# A nanobody against an archaeal resolvase N-terminal domain

The binder covers a largely helical, acid-rich surface on the N-terminal domain of an archaeal resolvase, along with an adjoining loop. All structures and binding outcomes here are computed, not measured.

Target: MTTQCPRCEGPRFAVRVPSELATYTESTALDCCRHCLSVTPGDPDNVSSEPPFQSIIQRFPTGTEGVAFLVLLDKLDSLALNRREIESLVDYLETNGVDLFLTLDRLLDELEVDPYLDLGRRRDQLEQMLD

Starting nanobody: EVQLVESGGGLVEAGGSLRLSCVASGLTSIRGVMAWFRQVPGQEREFVSHITRLGLSTYYADSVKGRFTISRDNAKNAMYLQMNELKPDDTAVYYCAALKGDPVDLNDPSGYGFWGQGTQVTVSS

Here is the predicted structure of the unmutated complex.
Amino acid sequence: MTTQCPRCEGPRFAVRVPSELATYTESTALDCCRHCLSVTPGDPDNVSSEPPFQSIIQRFPTGTEGVAFLVLLDKLDSLALNRREIESLVDYLETNGVDLFLTLDRLLDELEVDPYLDLGRRRDQLEQMLD
Amino acid sequence: EVQLVESGGGLVEAGGSLRLSCVASGLTSIRGVMAWFRQVPGQEREFVSHITRLGLSTYYADSVKGRFTISRDNAKNAMYLQMNELKPDDTAVYYCAALKGDPVDLNDPSGYGFWGQGTQVTVSS
Repeated sequence: MTTQCPRCEGPRFAVRVPSELATYTESTALDCCRHCLSVTPGDPDNVSSEPPFQSIIQRFPTGTEGVAFLVLLDKLDSLALNRREIESLVDYLETNGVDLFLTLDRLLDELEVDPYLDLGRRRDQLEQMLD
Repeated sequence: EVQLVESGGGLVEAGGSLRLSCVASGLTSIRGVMAWFRQVPGQEREFVSHITRLGLSTYYADSVKGRFTISRDNAKNAMYLQMNELKPDDTAVYYCAALKGDPVDLNDPSGYGFWGQGTQVTVSS
């Protein structure tokens, strides 16, 4: 089910949160805006069978790694409060072959509309936190 | 430009131990997964071990599991490989590597864009 994003009126998609990620989020489904990257809790009974992660940018992670990346983006709103979960998610993404900062840099270069958060500043804050 | 320099290789008797070091220069930090590979002349580079940026996850080739330990110290921009119970089959040039692109398989050398020049490990019987 696609609805308009309440922040930017852009198109959204819904995704089921796999059980592997339950330690990082209480949500069992997420809604993501393909334009501004706003992430909100979704309805697990109304999720896409083939979430269009690559409609965000061509090389956005897919599958469980795509969901994990969306959870990470959501947690970047409050880096200090979410430090432990963010560190675990970064480790998870890296173990599964995702180059986190390359992906963030691609988002900064390739997104057609500004994301709901200052992604450049959050990327820099994350880099400092993980040093 | 990132430069990786290995050290700690040498000649050691079977059953002995060595500790390899890899220090990055030219940048202040290495972003992401780092790995050790090894190569015998005439053969493809063989995966040995990798470690995530924070060091929370490590992985080892079956041939070295239980004998080798990978670690890293991001403050020193360094990665280490402690090699115990060395066997003649461990004789090789050991390379450290760091990600530069989007690897699909962290055990495949094609995903790594930064490489050191290698350090020789020779295990005598």

Numbering is sequential along each chain, not by an antibody scheme. Of the nanobody's binding loops, CDR1 initially reaches target Glu94 and Glu127, CDR2 covers target Asp91 and Leu130, and CDR3 meets target Gly97 and Arg106. Each round edits the best design so far and is compared with it.

## CDR3 and the CDR2 contacts

Round 1. What happens on changing Val104 to Ser in CDR3?

Result: A large predicted loss, so Val104 stays. The valine has no steady target contact and the variant cannot be placed reliably, leaving the loss unexplained.

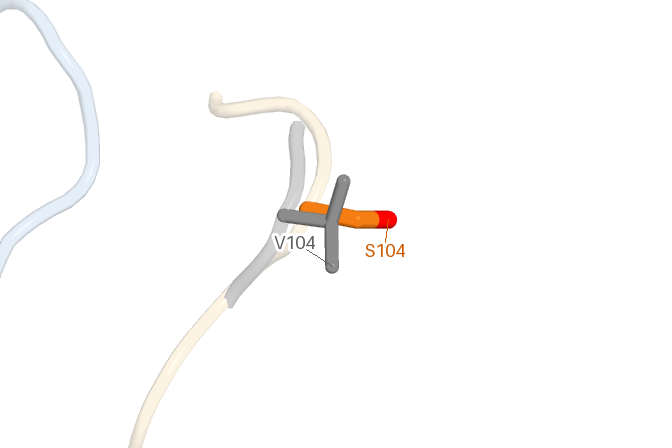
Val104 to Ser, with the old side chain gray and the new orange; target residues, blue in other close-ups, are too distant to appear. These views use one predicted model apiece and draw its polar contacts as dashes; only those that persist from model to model count as bonds in the text.

Round 2. How do Arg53 to Tyr, Asp102 to Asn and Pro109 to Glu fare together?

Result: The modelled interface deteriorates sharply, and the edits are dropped. Binder Arg53 and Asp102 form salt bridges with target Asp131 and Arg106, respectively, while Pro109 has no steady partner. Neutral replacements cannot keep those bridges, but with no dependable pose the cause is uncertain.

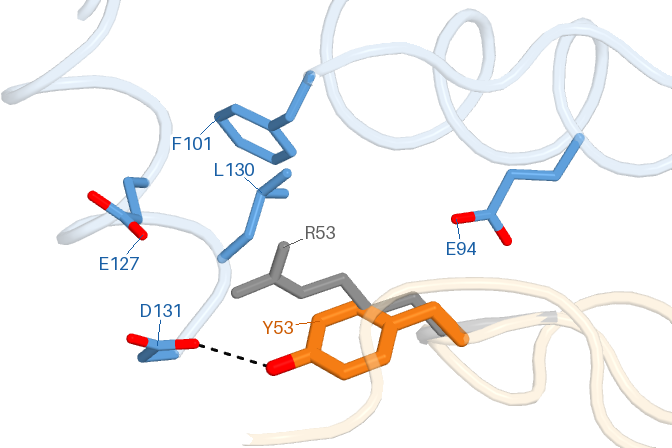
Arg53 to Tyr beside target Glu94, Leu130 and Asp131.

Round 3. What about Ser57 to Thr with Leu99 to Arg?

Result: A predicted gain, and both edits carry forward. Thr57 keeps serine's hydrogen bond to target Asp91. Unlike leucine, Arg99 hydrogen-bonds to the backbone of target Gly97, and the binder's Gly101 backbone now bonds to target Asp99. These links may outweigh binder Thr52's lost packing against target Glu94, though neither edit is isolated.

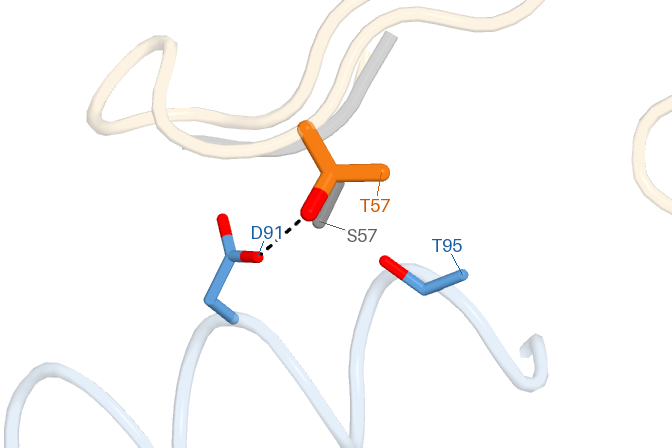
Ser57 to Thr beside target Asp91 and Thr95.

Round 4. What follows from Arg99 to Leu and Lys100 to Ser?

Result: The pair is predicted to destabilize the complex greatly and is discarded. No reliable pose emerges. Leucine's side chain cannot hydrogen-bond to target Gly97, and serine removes a positive charge that grazes target Asp99. The starting design docks with Leu99, so that bond is not always required.

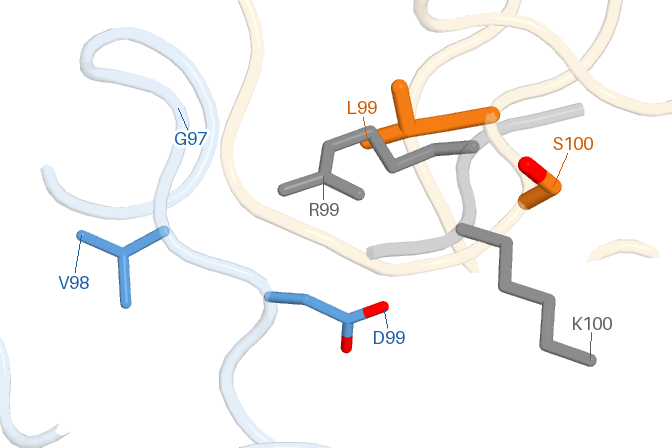
Arg99 to Leu and Lys100 to Ser near target Gly97, Val98 and Asp99.

Round 5. What does Arg53 to Thr do alone?

Result: The modelled interface improves, and Thr53 is kept. It gives up arginine's salt bridge to target Asp131 and contacts with target Leu130, but retains the backbone hydrogen bond to target Glu94 and adds another bond to that residue. A short hydroxyl side chain may suit this carboxylate well.

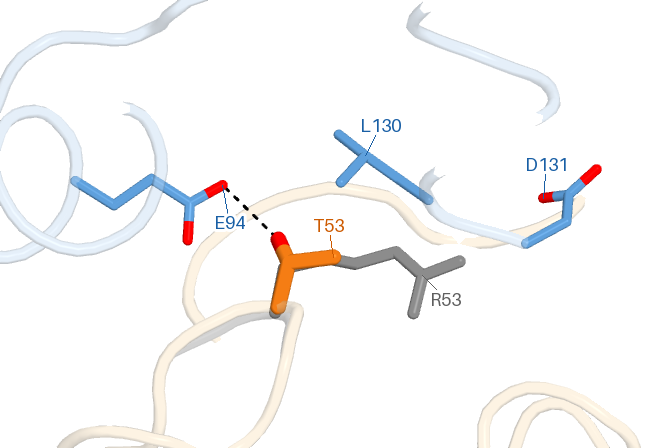
Arg53 to Thr beside target Glu94, Leu130 and Asp131.

## CDR1 and the length of CDR3

Round 6. How does the design respond to Val33 to His and Arg99 to Ser?

Result: A large predicted loss, with no convincing pose; neither edit stays. Histidine may crowd the spot where Val33 rests against target Glu94, and serine is probably too short to reach the backbone of target Gly97.

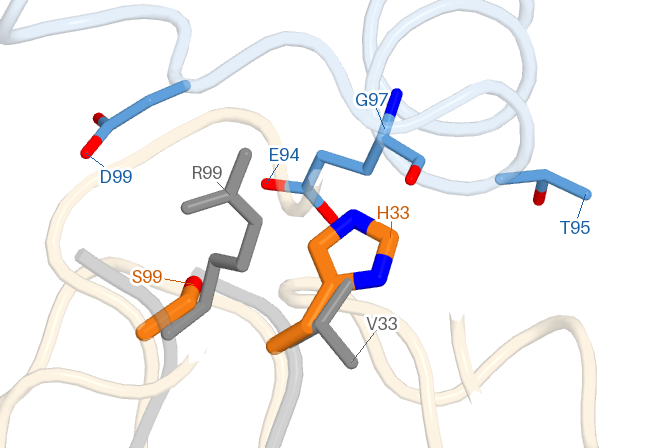
Val33 to His and Arg99 to Ser, laid onto the earlier pose, near target Glu94 and Gly97.

Round 7. What comes of Lys100 to Arg, Val104 to Ser and Gly111 to Ala?

Result: Together they are predicted to stabilize the complex, and all carry forward. Arg100 lies against target Leu102, whereas lysine only brushes target Asp99. Binder Thr53 gains packing with target Leu130, and binder Asn74 hydrogen-bonds to that leucine's backbone. Ser104, like valine, skims target Gly97, and position 111 still has no steady contact. The serine that fares poorly in round 1 is tolerated here, suggesting that context matters.

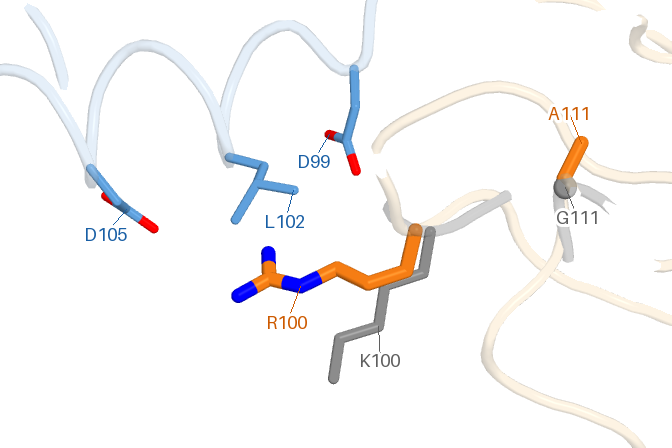
Lys100 to Arg and Gly111 to Ala, with target Asp99, Leu102 and Asp105.

Round 8. What is the effect of Arg31 to Lys, Gly32 to Asp and Thr57 to Ser?

Result: The modelled interface deteriorates, and the edits are set aside. The binder adopts a different pose. Position 31 leaves target Phe101 and Glu127 for target Asp114, Pro115 and Tyr116, while position 57 trades target Asp91 for target Lys75. Asp32 finds no steady partner; repulsion from target Glu94, which Gly32 grazes, could contribute to the move.

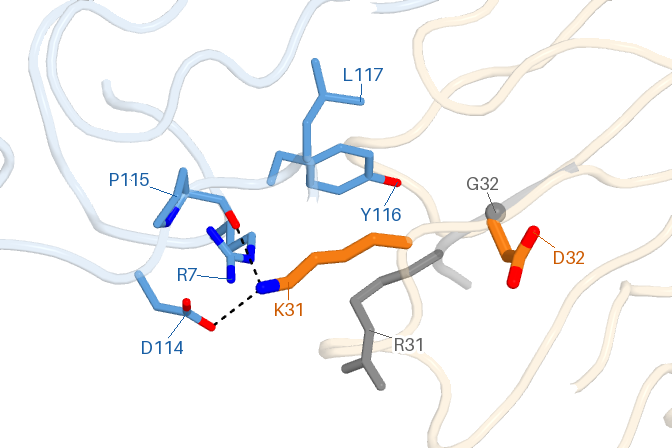
Arg31 to Lys and Gly32 to Asp, with the old binder laid onto the new pose, near target Asp114, Pro115 and Tyr116.

Round 9. Where do Arg31 to Gln, Thr52 to Glu and Leu106 to Val lead?

Result: To a large predicted loss, so none is kept. The variant has no trustworthy placement, and each edit is suspect. Glutamine forfeits the salt bridge to target Glu127, glutamate puts a like charge where threonine hydrogen-bonds to target Asp91, and valine shortens a side chain resting on target Thr95 and Gly97.

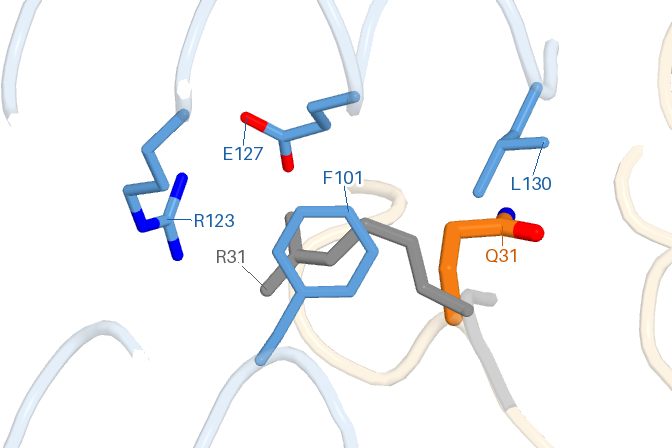
Arg31 to Gln, laid onto the earlier pose, near target Phe101, Arg123 and Glu127.

## Binder position 53 and the middle of CDR3

Round 10. What happens with Thr53 to Arg and Asn107 to Val?

Result: Predicted binding is about level, and the best design so far stands. Arg53 regains the salt bridge to target Asp131 but loses threonine's extra bond to target Glu94. Position 107 has no steady contact either way. Binder Arg31 gains a bridge to target Asp105 and binder Ser104 a backbone bond to target Gly97, while binder Asn74 releases target Leu130. These exchanges may cancel out.

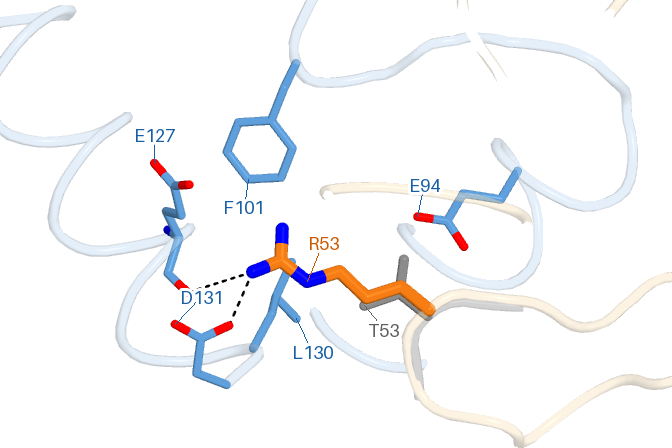
Thr53 to Arg beside target Glu94, Glu127 and Asp131.

Round 11. How does Ser104 to Ile fare?

Result: The prediction is essentially unchanged, so Ser104 stays. Either side chain only skims target Gly97, and new packing of binder Pro103 against that glycine brings no evident benefit.

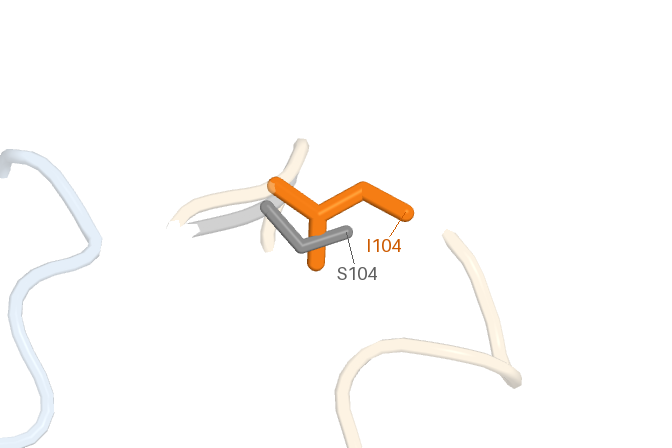
Ser104 to Ile, with no target residue near enough to draw.

Round 12. What about Thr53 to Arg, Pro103 to Asn and Asn107 to Val?

Result: A predicted gain, and all three carry forward. Binder Arg53 and Arg31 again bridge to target Asp131 and Asp105, and binder Ser104 settles against target Gly97. Only Pro103 to Asn separates this variant from round 10, so it makes the difference in this setting. Like proline, Asn103 hardly meets target Gly97; the benefit may come from a freer loop backbone.

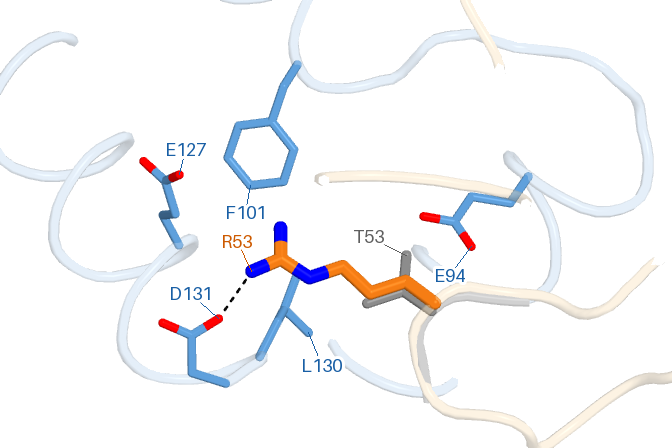
Thr53 to Arg beside target Glu94, Leu130 and Asp131.

## The target loop and its flanking helices

Round 13. What do Leu56 to Lys, Gly101 to Arg and Leu106 to Met do?

Result: They are predicted to destabilize the complex severely and are dropped. With no reliable pose, explanations are tentative. Replacing the leucines may disturb their packing, Leu56 against target Asp91 and Leu106 against target Thr95 and Gly97. Arginine may not fit where Gly101's backbone bonds to target Asp99.

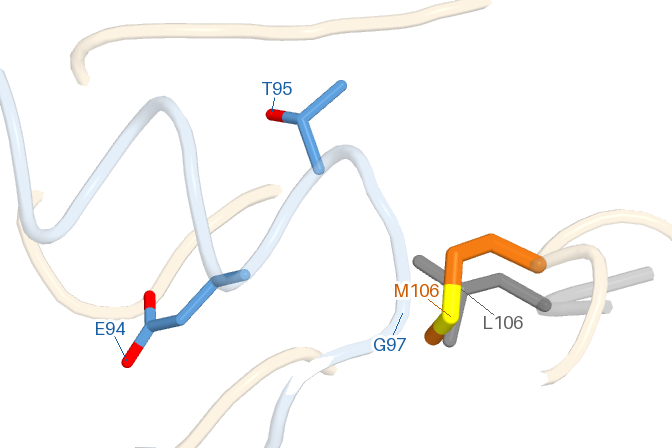
Leu106 to Met beside target Glu94, Thr95 and Gly97.

Round 14. What follows from Arg53 to Val, Arg99 to Lys and Asp102 to Phe?

Result: The modelled interface deteriorates greatly, and no edit is retained. Val53 keeps the backbone bond to target Glu94 but loses the bridge to target Asp131. Lys99 still bonds to target Gly97. Phe102 lies against target Arg59, Leu102 and Arg106, whereas Asp102 forms salt bridges with both arginines. Binder Arg31 also swaps target Asp105 for Asp131. The new packing seems a poor substitute for charge pairing.

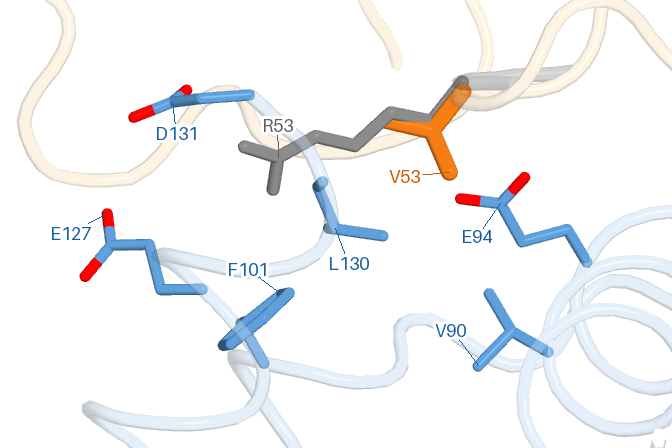
Arg53 to Val beside target Glu94, Leu130 and Asp131.

Round 15. How do Val33 to Pro and Asp102 to Asn fare?

Result: A large predicted loss, with no credible pose, and both are discarded. Proline may distort the backbone where Val33 meets target Glu94, and asparagine lacks the charge to pair with target Arg59 and Arg106.

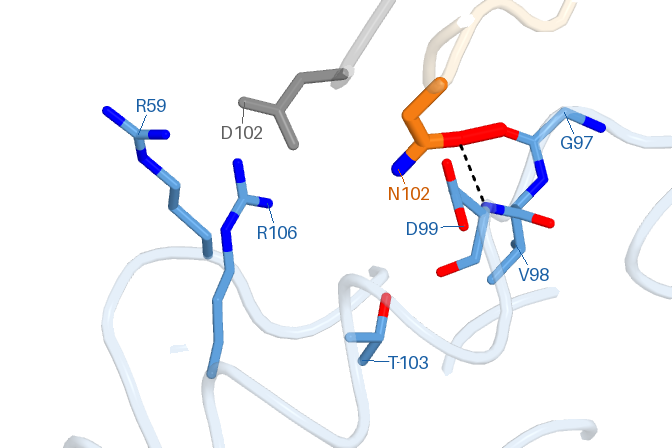
Asp102 to Asn near target Arg59, Asp99 and Arg106.

## The whole interface

The overall best design comes from round 12 and shows a large predicted gain over the start. It carries Ser57 to Thr, Leu99 to Arg, Lys100 to Arg, Pro103 to Asn, Val104 to Ser, Asn107 to Val and Gly111 to Ala, with arginine restored at position 53.

Final nanobody: EVQLVESGGGLVEAGGSLRLSCVASGLTSIRGVMAWFRQVPGQEREFVSHITRLGLTTYYADSVKGRFTISRDNAKNAMYLQMNELKPDDTAVYYCAARRGDNSDLVDPSAYGFWGQGTQVTVSS

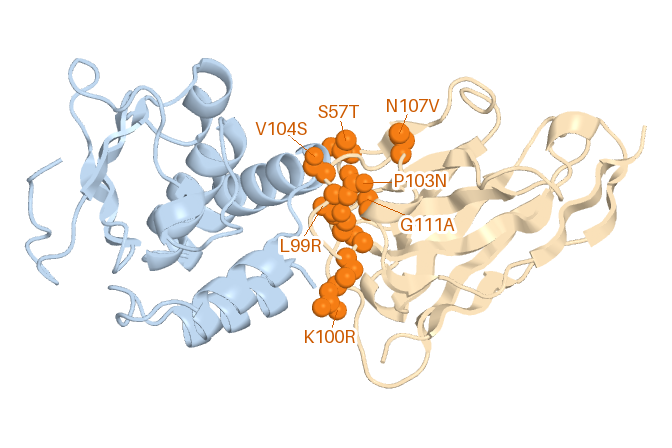
The final complex, target pale blue and binder pale orange, with side chains that differ from the start as orange spheres.

The predictions favor small hydroxyl side chains at binder positions 52 and 57 for target Asp91, and arginine at 31 for target Asp105 and Glu127. Binder position 53 holds target Glu94 through its backbone and accepts arginine or threonine. In CDR3, they favor Arg99 reaching the backbone of target Gly97, Gly101 beside target Asp99, and Asp102 pairing with target Arg59 and Arg106. Binder Val33, Leu54, Leu56 and Leu106 supply nonpolar packing.

They disfavor neutralizing binder Asp102, adding acids near target Asp91 or Glu94, and replacing binder Val33, Gly101 or Leu106, although each of these warnings rests on edits made in combination.